# A nanobody against an archaeal ribosomal L7Ae/L30e/S12e/Gadd45 family protein

Target sequence: MAKAQDKTVKDIKALLEKKKILIGTKTTLKALRAGKLAKAFLAINCSEATKEDLRHYTTGSSVEVVQTHLNSEELGVVCKKSFTVSLLGVLK

Starting nanobody sequence: QVQLVESGGGLVQPGGRLRLSCAASGFTEDFLVAQWYRQSPGTERELVAAILFIDDSTDYGDSVKGRFTISRDNAKTTVYLEMNSLKPEDTATYYCSASRYGEKYWGRGTQVTVSS

Backbone model:
Amino acid sequence: MAKAQDKTVKDIKALLEKKKILIGTKTTLKALRAGKLAKAFLAINCSEATKEDLRHYTTGSSVEVVQTHLNSEELGVVCKKSFTVSLLGVLK
Amino acid sequence: QVQLVESGGGLVQPGGRLRLSCAASGFTEDFLVAQWYRQSPGTERELVAAILFIDDSTDYGDSVKGRFTISRDNAKTTVYLEMNSLKPEDTATYYCSASRYGEKYWGRGTQVTVSS
Repeated sequence: MAKAQDKTVKDIKALLEKKKILIGTKTTLKALRAGKLAKAFLAINCSEATKEDLRHYTTGSSVEVVQTHLNSEELGVVCKKSFTVSLLGVLK
Repeated sequence: QVQLVESGGGLVQPGGRLRLSCAASGFTEDFLVAQWYRQSPGTERELVAAILFIDDSTDYGDSVKGRFTISRDNAKTTVYLEMNSLKPEDTATYYCSASRYGEKYWGRGTQVTVSS
């Protein structure tokens, strides 16, 4: 279990180095609605409203949605932000 | 049961140094992140430093960057905050936290006072 969770963190860090990642709920949902998103990562404590929006806009699409085991504070640390992060997006 | 205990706080003069320790006990095997926070009376808690255990990458609050260093031992049971060039503005209660994939733990805090 812990090793699979480590892979997710390593994948996110690699994507951050490539500058293909969007940090935050508003920015990620905007890109999703514009058809520019390939993948999303959610914190454990991502709001139900955000999860419902994701489900709505990804139904029938190739966008991959990954539920992580990180809370939003952990995800913030991974992203090197001083604020909590509930949602990350990966651009096409 | 995981417990975090901070130590190393105290009174120092401006320009001085301190090393804070955060000792973890209980089962700590899967910790992902450790952080130091600080809080002065009447203010919001402020993130001071963070370390990600997977690759030991670190990050710092702007007000302490270049003066403070977070580190940990190889056993992942103790996290340190080396504090140099201390200023009166650094006066606060310093708290250690650590998280294990969705489970977050806090210490009780240690006081740091920087005054002449």

The site combined two helical stretches of the target, one bearing Gln5, Asp6, Val9, Lys10 and Lys13, the other Glu73, Glu74, Val77 and Val78, with adjoining loops. The nanobody's CDR1 lay over target Glu74 and Val77, CDR2 reached target Lys13, and CDR3 met target Asp6, Glu73 and Glu74. Residues were numbered sequentially along each chain, without an antibody scheme.

All structures and binding outcomes were predictions computed from modelled interfaces, not measurements. Each trial mutated the running best, initially the starting nanobody.

## Trial 1

R100A and Y101F altered CDR3. Arg100 had grazed target Glu74, while Tyr101 had rested against target Gln5 and Leu70 and hydrogen-bonded to Asp6 and, through its backbone, Glu74. Computed binding went down sharply, and the binder could not be placed reliably. Losing the tyrosine hydroxyl was a plausible cause, although neither mutation was isolated.

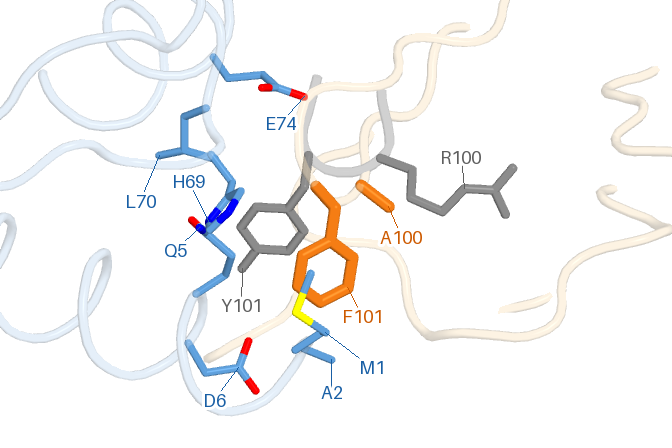
Y101F and R100A near target Gln5, Asp6 and Glu74, with old side chains gray, new ones orange and target residues blue. Here and below, any dashes link polar atoms that lie close in one sampled model; only those that persist from model to model count as bonds in the text.

## Trial 2

D55T replaced an aspartate salt-bridged to target Lys13, and Y101I replaced the tyrosine bonded to target Asp6. The pair was predicted to be very harmful. No dependable complex emerged, perhaps because threonine lacked the charge to pair with lysine and isoleucine offered neither ring nor hydroxyl.

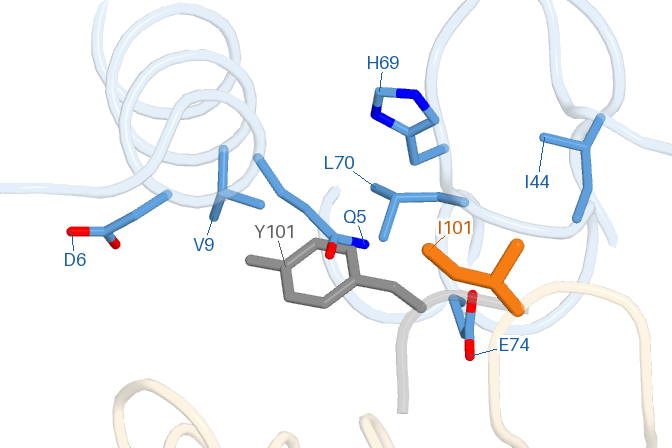
Y101I beside target Gln5, Asp6, Leu70 and Glu74.

## Trial 3

A50F enlarged a residue lying against target Val77, while Y101Q removed the ring beside target Gln5 and Leu70. Computed binding fell steeply, leaving the binder's position uncertain. Phenylalanine may have crowded the valine, or flexible glutamine may have substituted poorly for a flat ring.

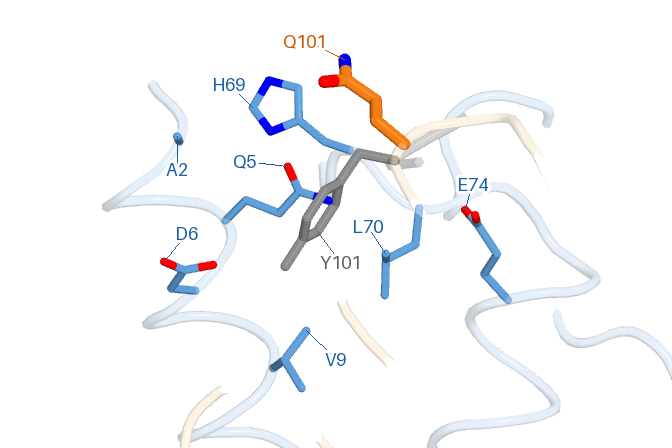
Y101Q with target Gln5, Asp6, Leu70 and Glu74.

## Trial 4

I54L changed a side chain touching target Asp6, Val9 and Lys10, and E103Q neutralized one with no lasting target contact. The combination was predicted to be helpful and became the running best.

Leu54 kept the same neighbours, while hydrogen bonds appeared between the binder's Arg100 backbone and target Glu74, and between binder Tyr101 and the backbone of target Asp6. Removing a negative charge near an acidic surface may have settled CDR3, though leucine's shape could also have contributed.

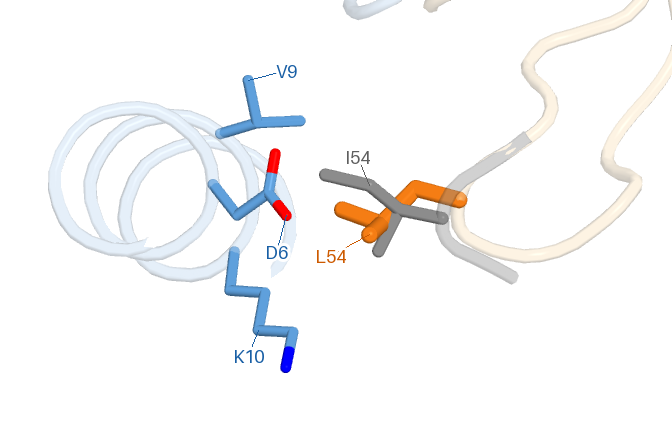
I54L beside target Asp6, Val9 and Lys10.

## Trial 5

S99G and R100A shortened two residues hydrogen-bonded to target Glu74, Arg100 through its backbone. A large drop in computed binding followed, with no trustworthy pose. The pair may have loosened CDR3 in this particular sequence, but the contacts did not establish that either side chain was indispensable.

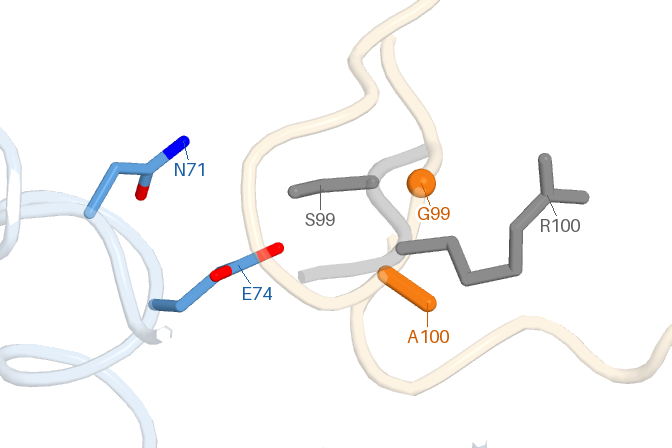
S99G and R100A near target Asn71 and Glu74.

## Trial 6

L32H replaced a leucine set against target Leu70 and Glu74, and S57N a serine hydrogen-bonded to target Lys13. These mutations were predicted to be strongly harmful, and the modelled complex was unreliable. Polar histidine may have suited the partly nonpolar patch poorly, or asparagine may have disturbed the bond to lysine.

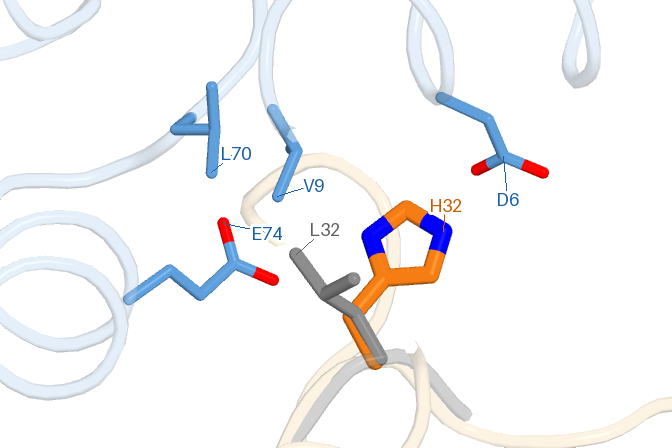
L32H laid onto the earlier design's pose, near target Val9, Leu70 and Glu74.

## Trial 7

S99G was paired with K104S. Ser99 had hydrogen-bonded to target Glu74, and Lys104 had formed a salt bridge with target Glu73. Computed binding went up, and both mutations were carried forward.

Gly99 only brushed target Glu74, but Ser104 hydrogen-bonded to target Asn71 and Glu73, and binder Gly102 gained a backbone-to-backbone bond with target His69. Smaller side chains probably let the loop sit more closely, compensating for the lost salt bridge.

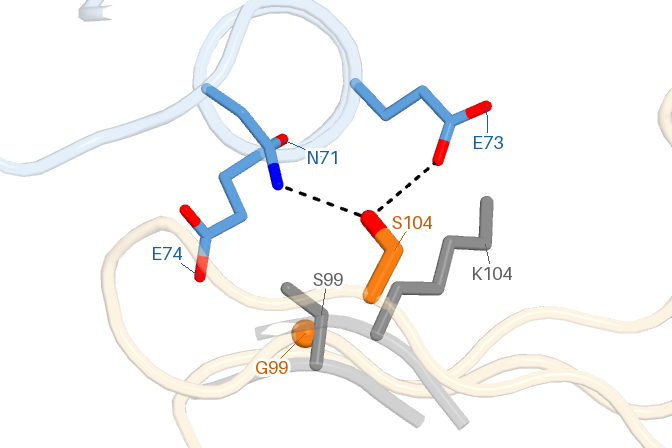
K104S and S99G with target Asn71, Glu73 and Glu74.

## Trial 8

Q103E and S104K restored two starting residues. Gln103 had lightly touched target Asn71, and Ser104 had bonded to target Asn71 and Glu73. The reversal was predicted to be very harmful.

Lys104 regained its salt bridge with target Glu73, and Glu103 skimmed target Asn71 and Glu74. Binder Leu52 gained contact with target Val78, while binder Leu32 lost target Val9. Repulsion between glutamates and loss of the serine's bonds may have outweighed the restored charge pair.

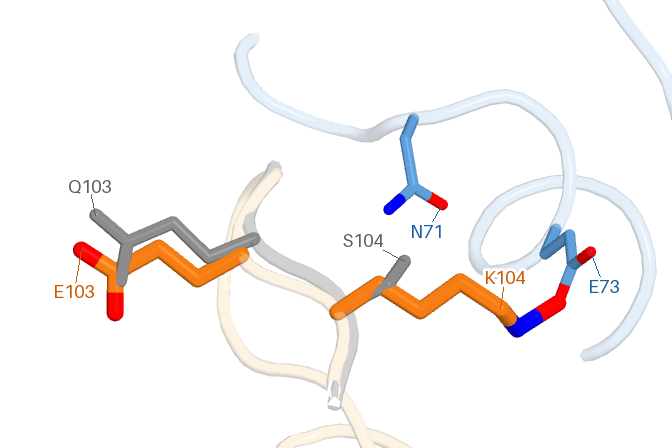
S104K and Q103E near target Asn71 and Glu73.

## Trial 9

L32R changed the leucine touching target Val9 and Glu74, and D55W the aspartate paired with target Lys13. Computed binding dropped greatly, and no pose was convincing. Likely costs were a charge beside nonpolar valine and a bulky ring in place of a salt bridge.

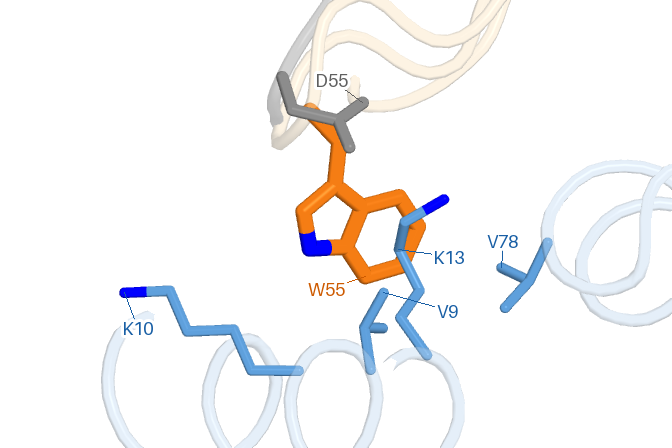
D55W laid onto the earlier design's pose, near target Val9, Lys10, Lys13 and Val78.

## Trial 10

D59W replaced an aspartate lying against target Lys80, while G102T replaced a glycine whose backbone bonded to target His69 and Glu74. The predicted harm was large, and the binder's placement was unresolved. Branched threonine may have obstructed the close backbone approach, although tryptophan's bulk was another candidate.

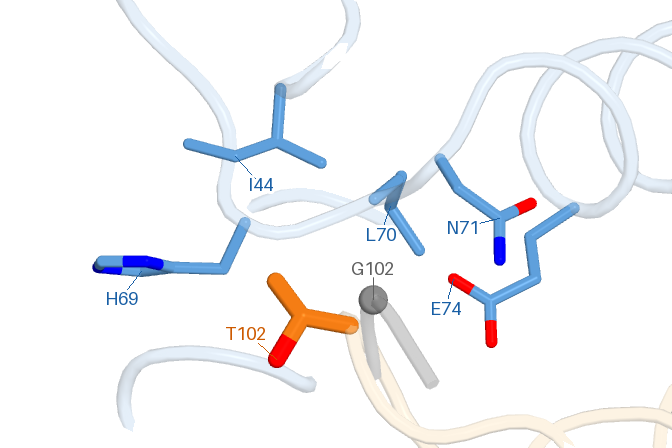
G102T among target Ile44, His69, Leu70, Asn71 and Glu74.

## Trial 11

G102L altered the same backbone-bonded glycine, and Q103R the glutamine just within reach of target Asn71. Computed binding went far down, without a credible complex. Leucine probably needed more room than the loop had there, though arginine's effect could not be separated.

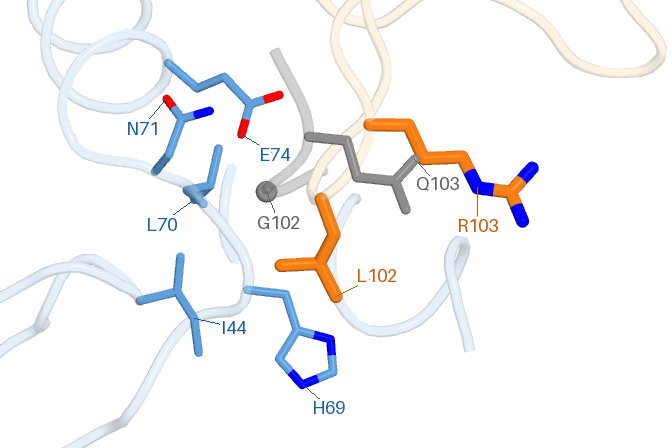
G102L and Q103R near target His69, Asn71 and Glu74.

## Trial 12

L32E replaced the leucine contacting target Val9 and Glu74, and Q35L the glutamine against target Val77. Together they were predicted to be severely harmful. No reliable contacts could be assigned, but a new carboxylate beside target Glu74 would plausibly have been repelled.

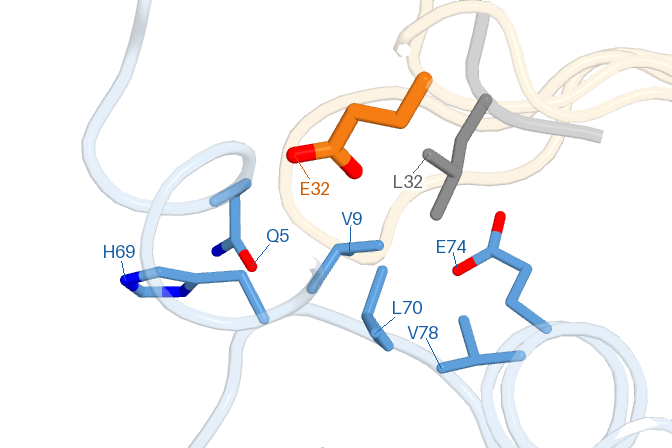
L32E with target Val9, Leu70, Glu74 and Val78.

## Trial 13

F31L changed a residue without persistent target contact, and R100A one that bonded to target Glu74 through its backbone. Computed binding rose, making this the running best.

Leu31 likewise made no steady contact, and Ala100 kept the backbone bond, which needed no arginine side chain. Binder Gly102 gained a backbone bond to target Asn71, while binder Leu32 and Tyr101 lost contact with target Val9 and Leu70, respectively. These mixed shifts did not clearly explain the gain.

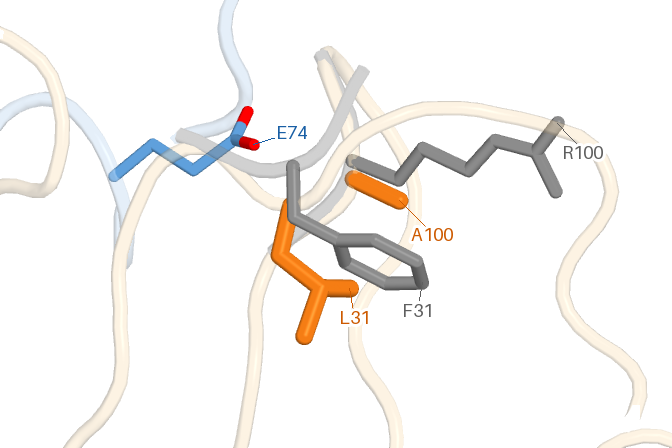
R100A and F31L with target Glu74.

## Trial 14

G99S changed the glycine grazing target Glu74. Y101N replaced the tyrosine that lay against target Gln5 and Asp6 and bonded to Asp6 and Glu74. The pair was predicted to be harmful.

Ser99 recovered its hydrogen bond to target Glu74, and binder Leu52 reached target Val78. However, Asn101 made only glancing contact with target Gln5, His69 and Glu74, and binder Ala100 lost its backbone bond. Asparagine was probably too short to stand in for tyrosine.

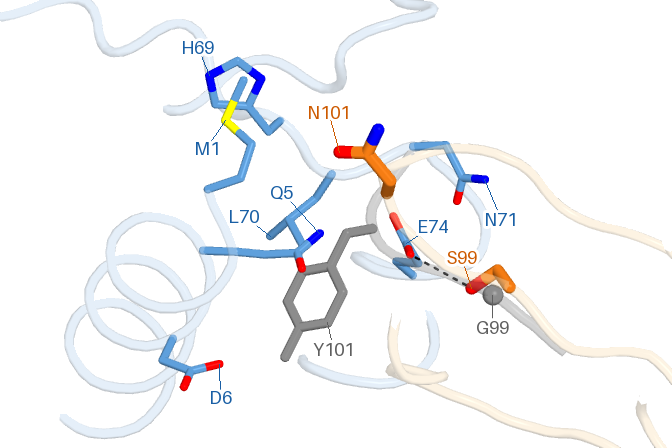
Y101N and G99S near target Gln5, Asp6, His69 and Glu74.

## Trial 15

G99P and G102K replaced two glycines, the first faintly touching target Glu74, the second backbone-bonded to target Asn71 and Glu74. Computed binding went down heavily, and the pose became uncertain. Proline's constrained backbone or lysine's length may have distorted the loop.

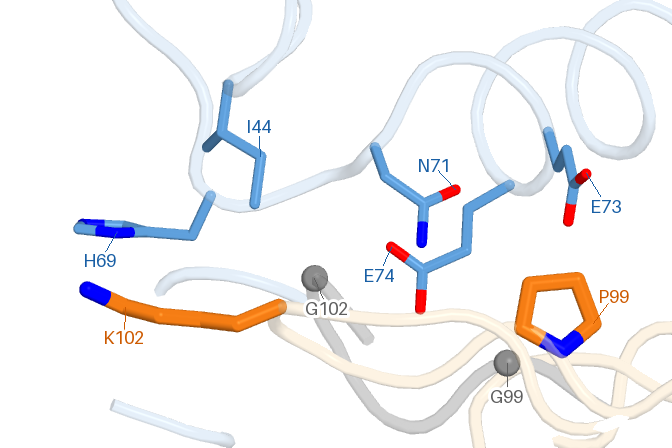
G102K and G99P near target His69, Asn71, Glu73 and Glu74.

## Trial 16

L52I reshaped a leucine resting on target Val9 and Lys13, and D59Y replaced the aspartate beside target Lys80. This combination was predicted to be highly harmful and gave no secure placement. Branching nearer the backbone may have spoiled the fit at position 52, or losing the acid may have removed an attraction to lysine.

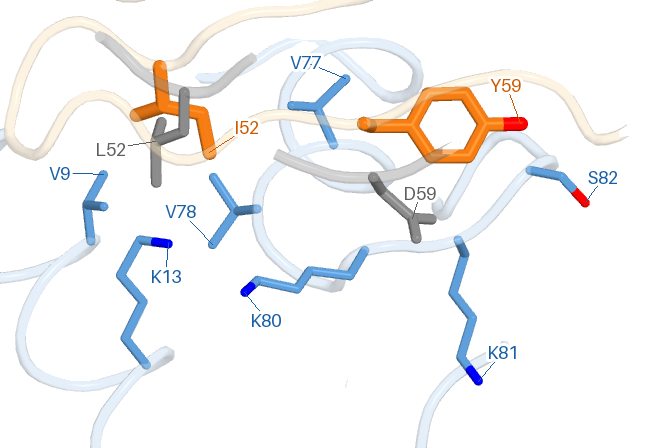
L52I and D59Y with target Val9, Lys13, Val78 and Lys80.

## Trial 17

L52D changed the leucine against target Val9 and Lys13, and Y101N the tyrosine contacting target Gln5, Asp6 and Glu74. Computed binding fell far below that of the running best.

Asp52 formed a salt bridge with target Lys13 but left Val9, and Asn101 again made only marginal contacts. Binder Leu32 and Asp55 gained packing against target Val9 and Lys13, respectively. The new contacts apparently could not repay the loss of the leucine and tyrosine surfaces.

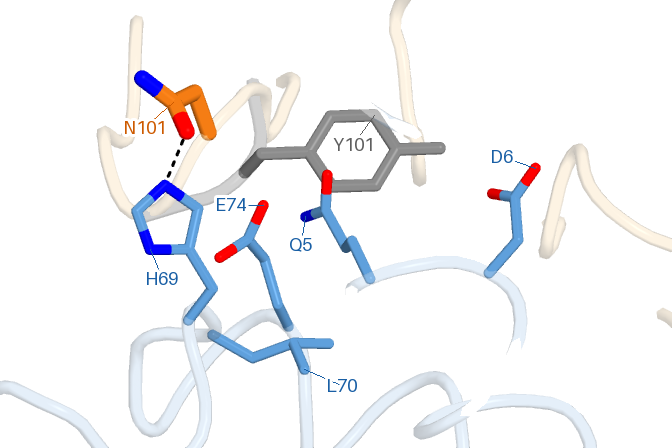
Y101N beside target Gln5, Asp6, His69, Leu70 and Glu74.

## The final design and the target's preferences

The overall best came from trial 13. It carried F31L, I54L, S99G, R100A, E103Q and K104S, had a confidently modelled interface, and was predicted to bind far better than the start.

Final sequence: QVQLVESGGGLVQPGGRLRLSCAASGFTEDLLVAQWYRQSPGTERELVAAILFLDDSTDYGDSVKGRFTISRDNAKTTVYLEMNSLKPEDTATYYCSAGAYGQSYWGRGTQVTVSS

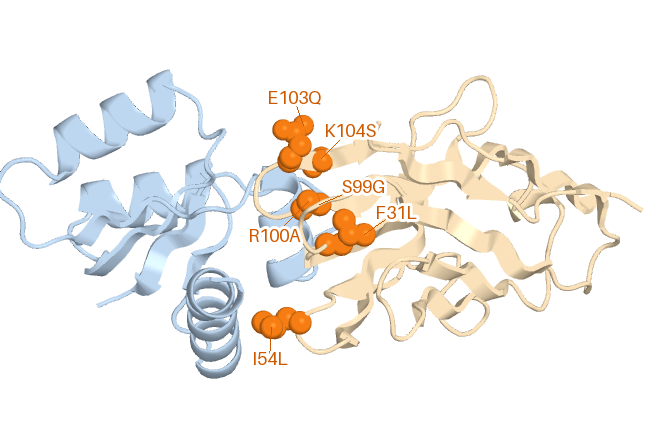
The final complex, with the target pale blue, the binder pale orange and side chains differing from the start as orange spheres.

Because mutations came in pairs, preferences at single positions remained inferences. In CDR3, the predictions favored Tyr101 against target Gln5 and Asp6, with the backbone of binder residues 100 to 102 bonding to target Glu74. Around the tyrosine they favored small or neutral residues: Gly99, Ala100, Gly102, Gln103 and Ser104. Context mattered, since Gly99 and Ala100 fared badly alongside Lys104 yet both belonged to the best design.

Elsewhere, the favored binder placed leucines at 32, 52 and 54 against the target helices, Asp55 and Ser57 at target Lys13, and Asp59 beside target Lys80. Binder Val33, Gln35 and small Ala50 covered target Val77, and framework Leu47 met target Ser82. The predictions argued against replacing binder Tyr101, adding a side chain at 102, restoring Glu103 and Lys104 together, putting polar or charged residues at 32 or 52, and trading the CDR2 aspartates at 55 and 59 for bulky aromatics.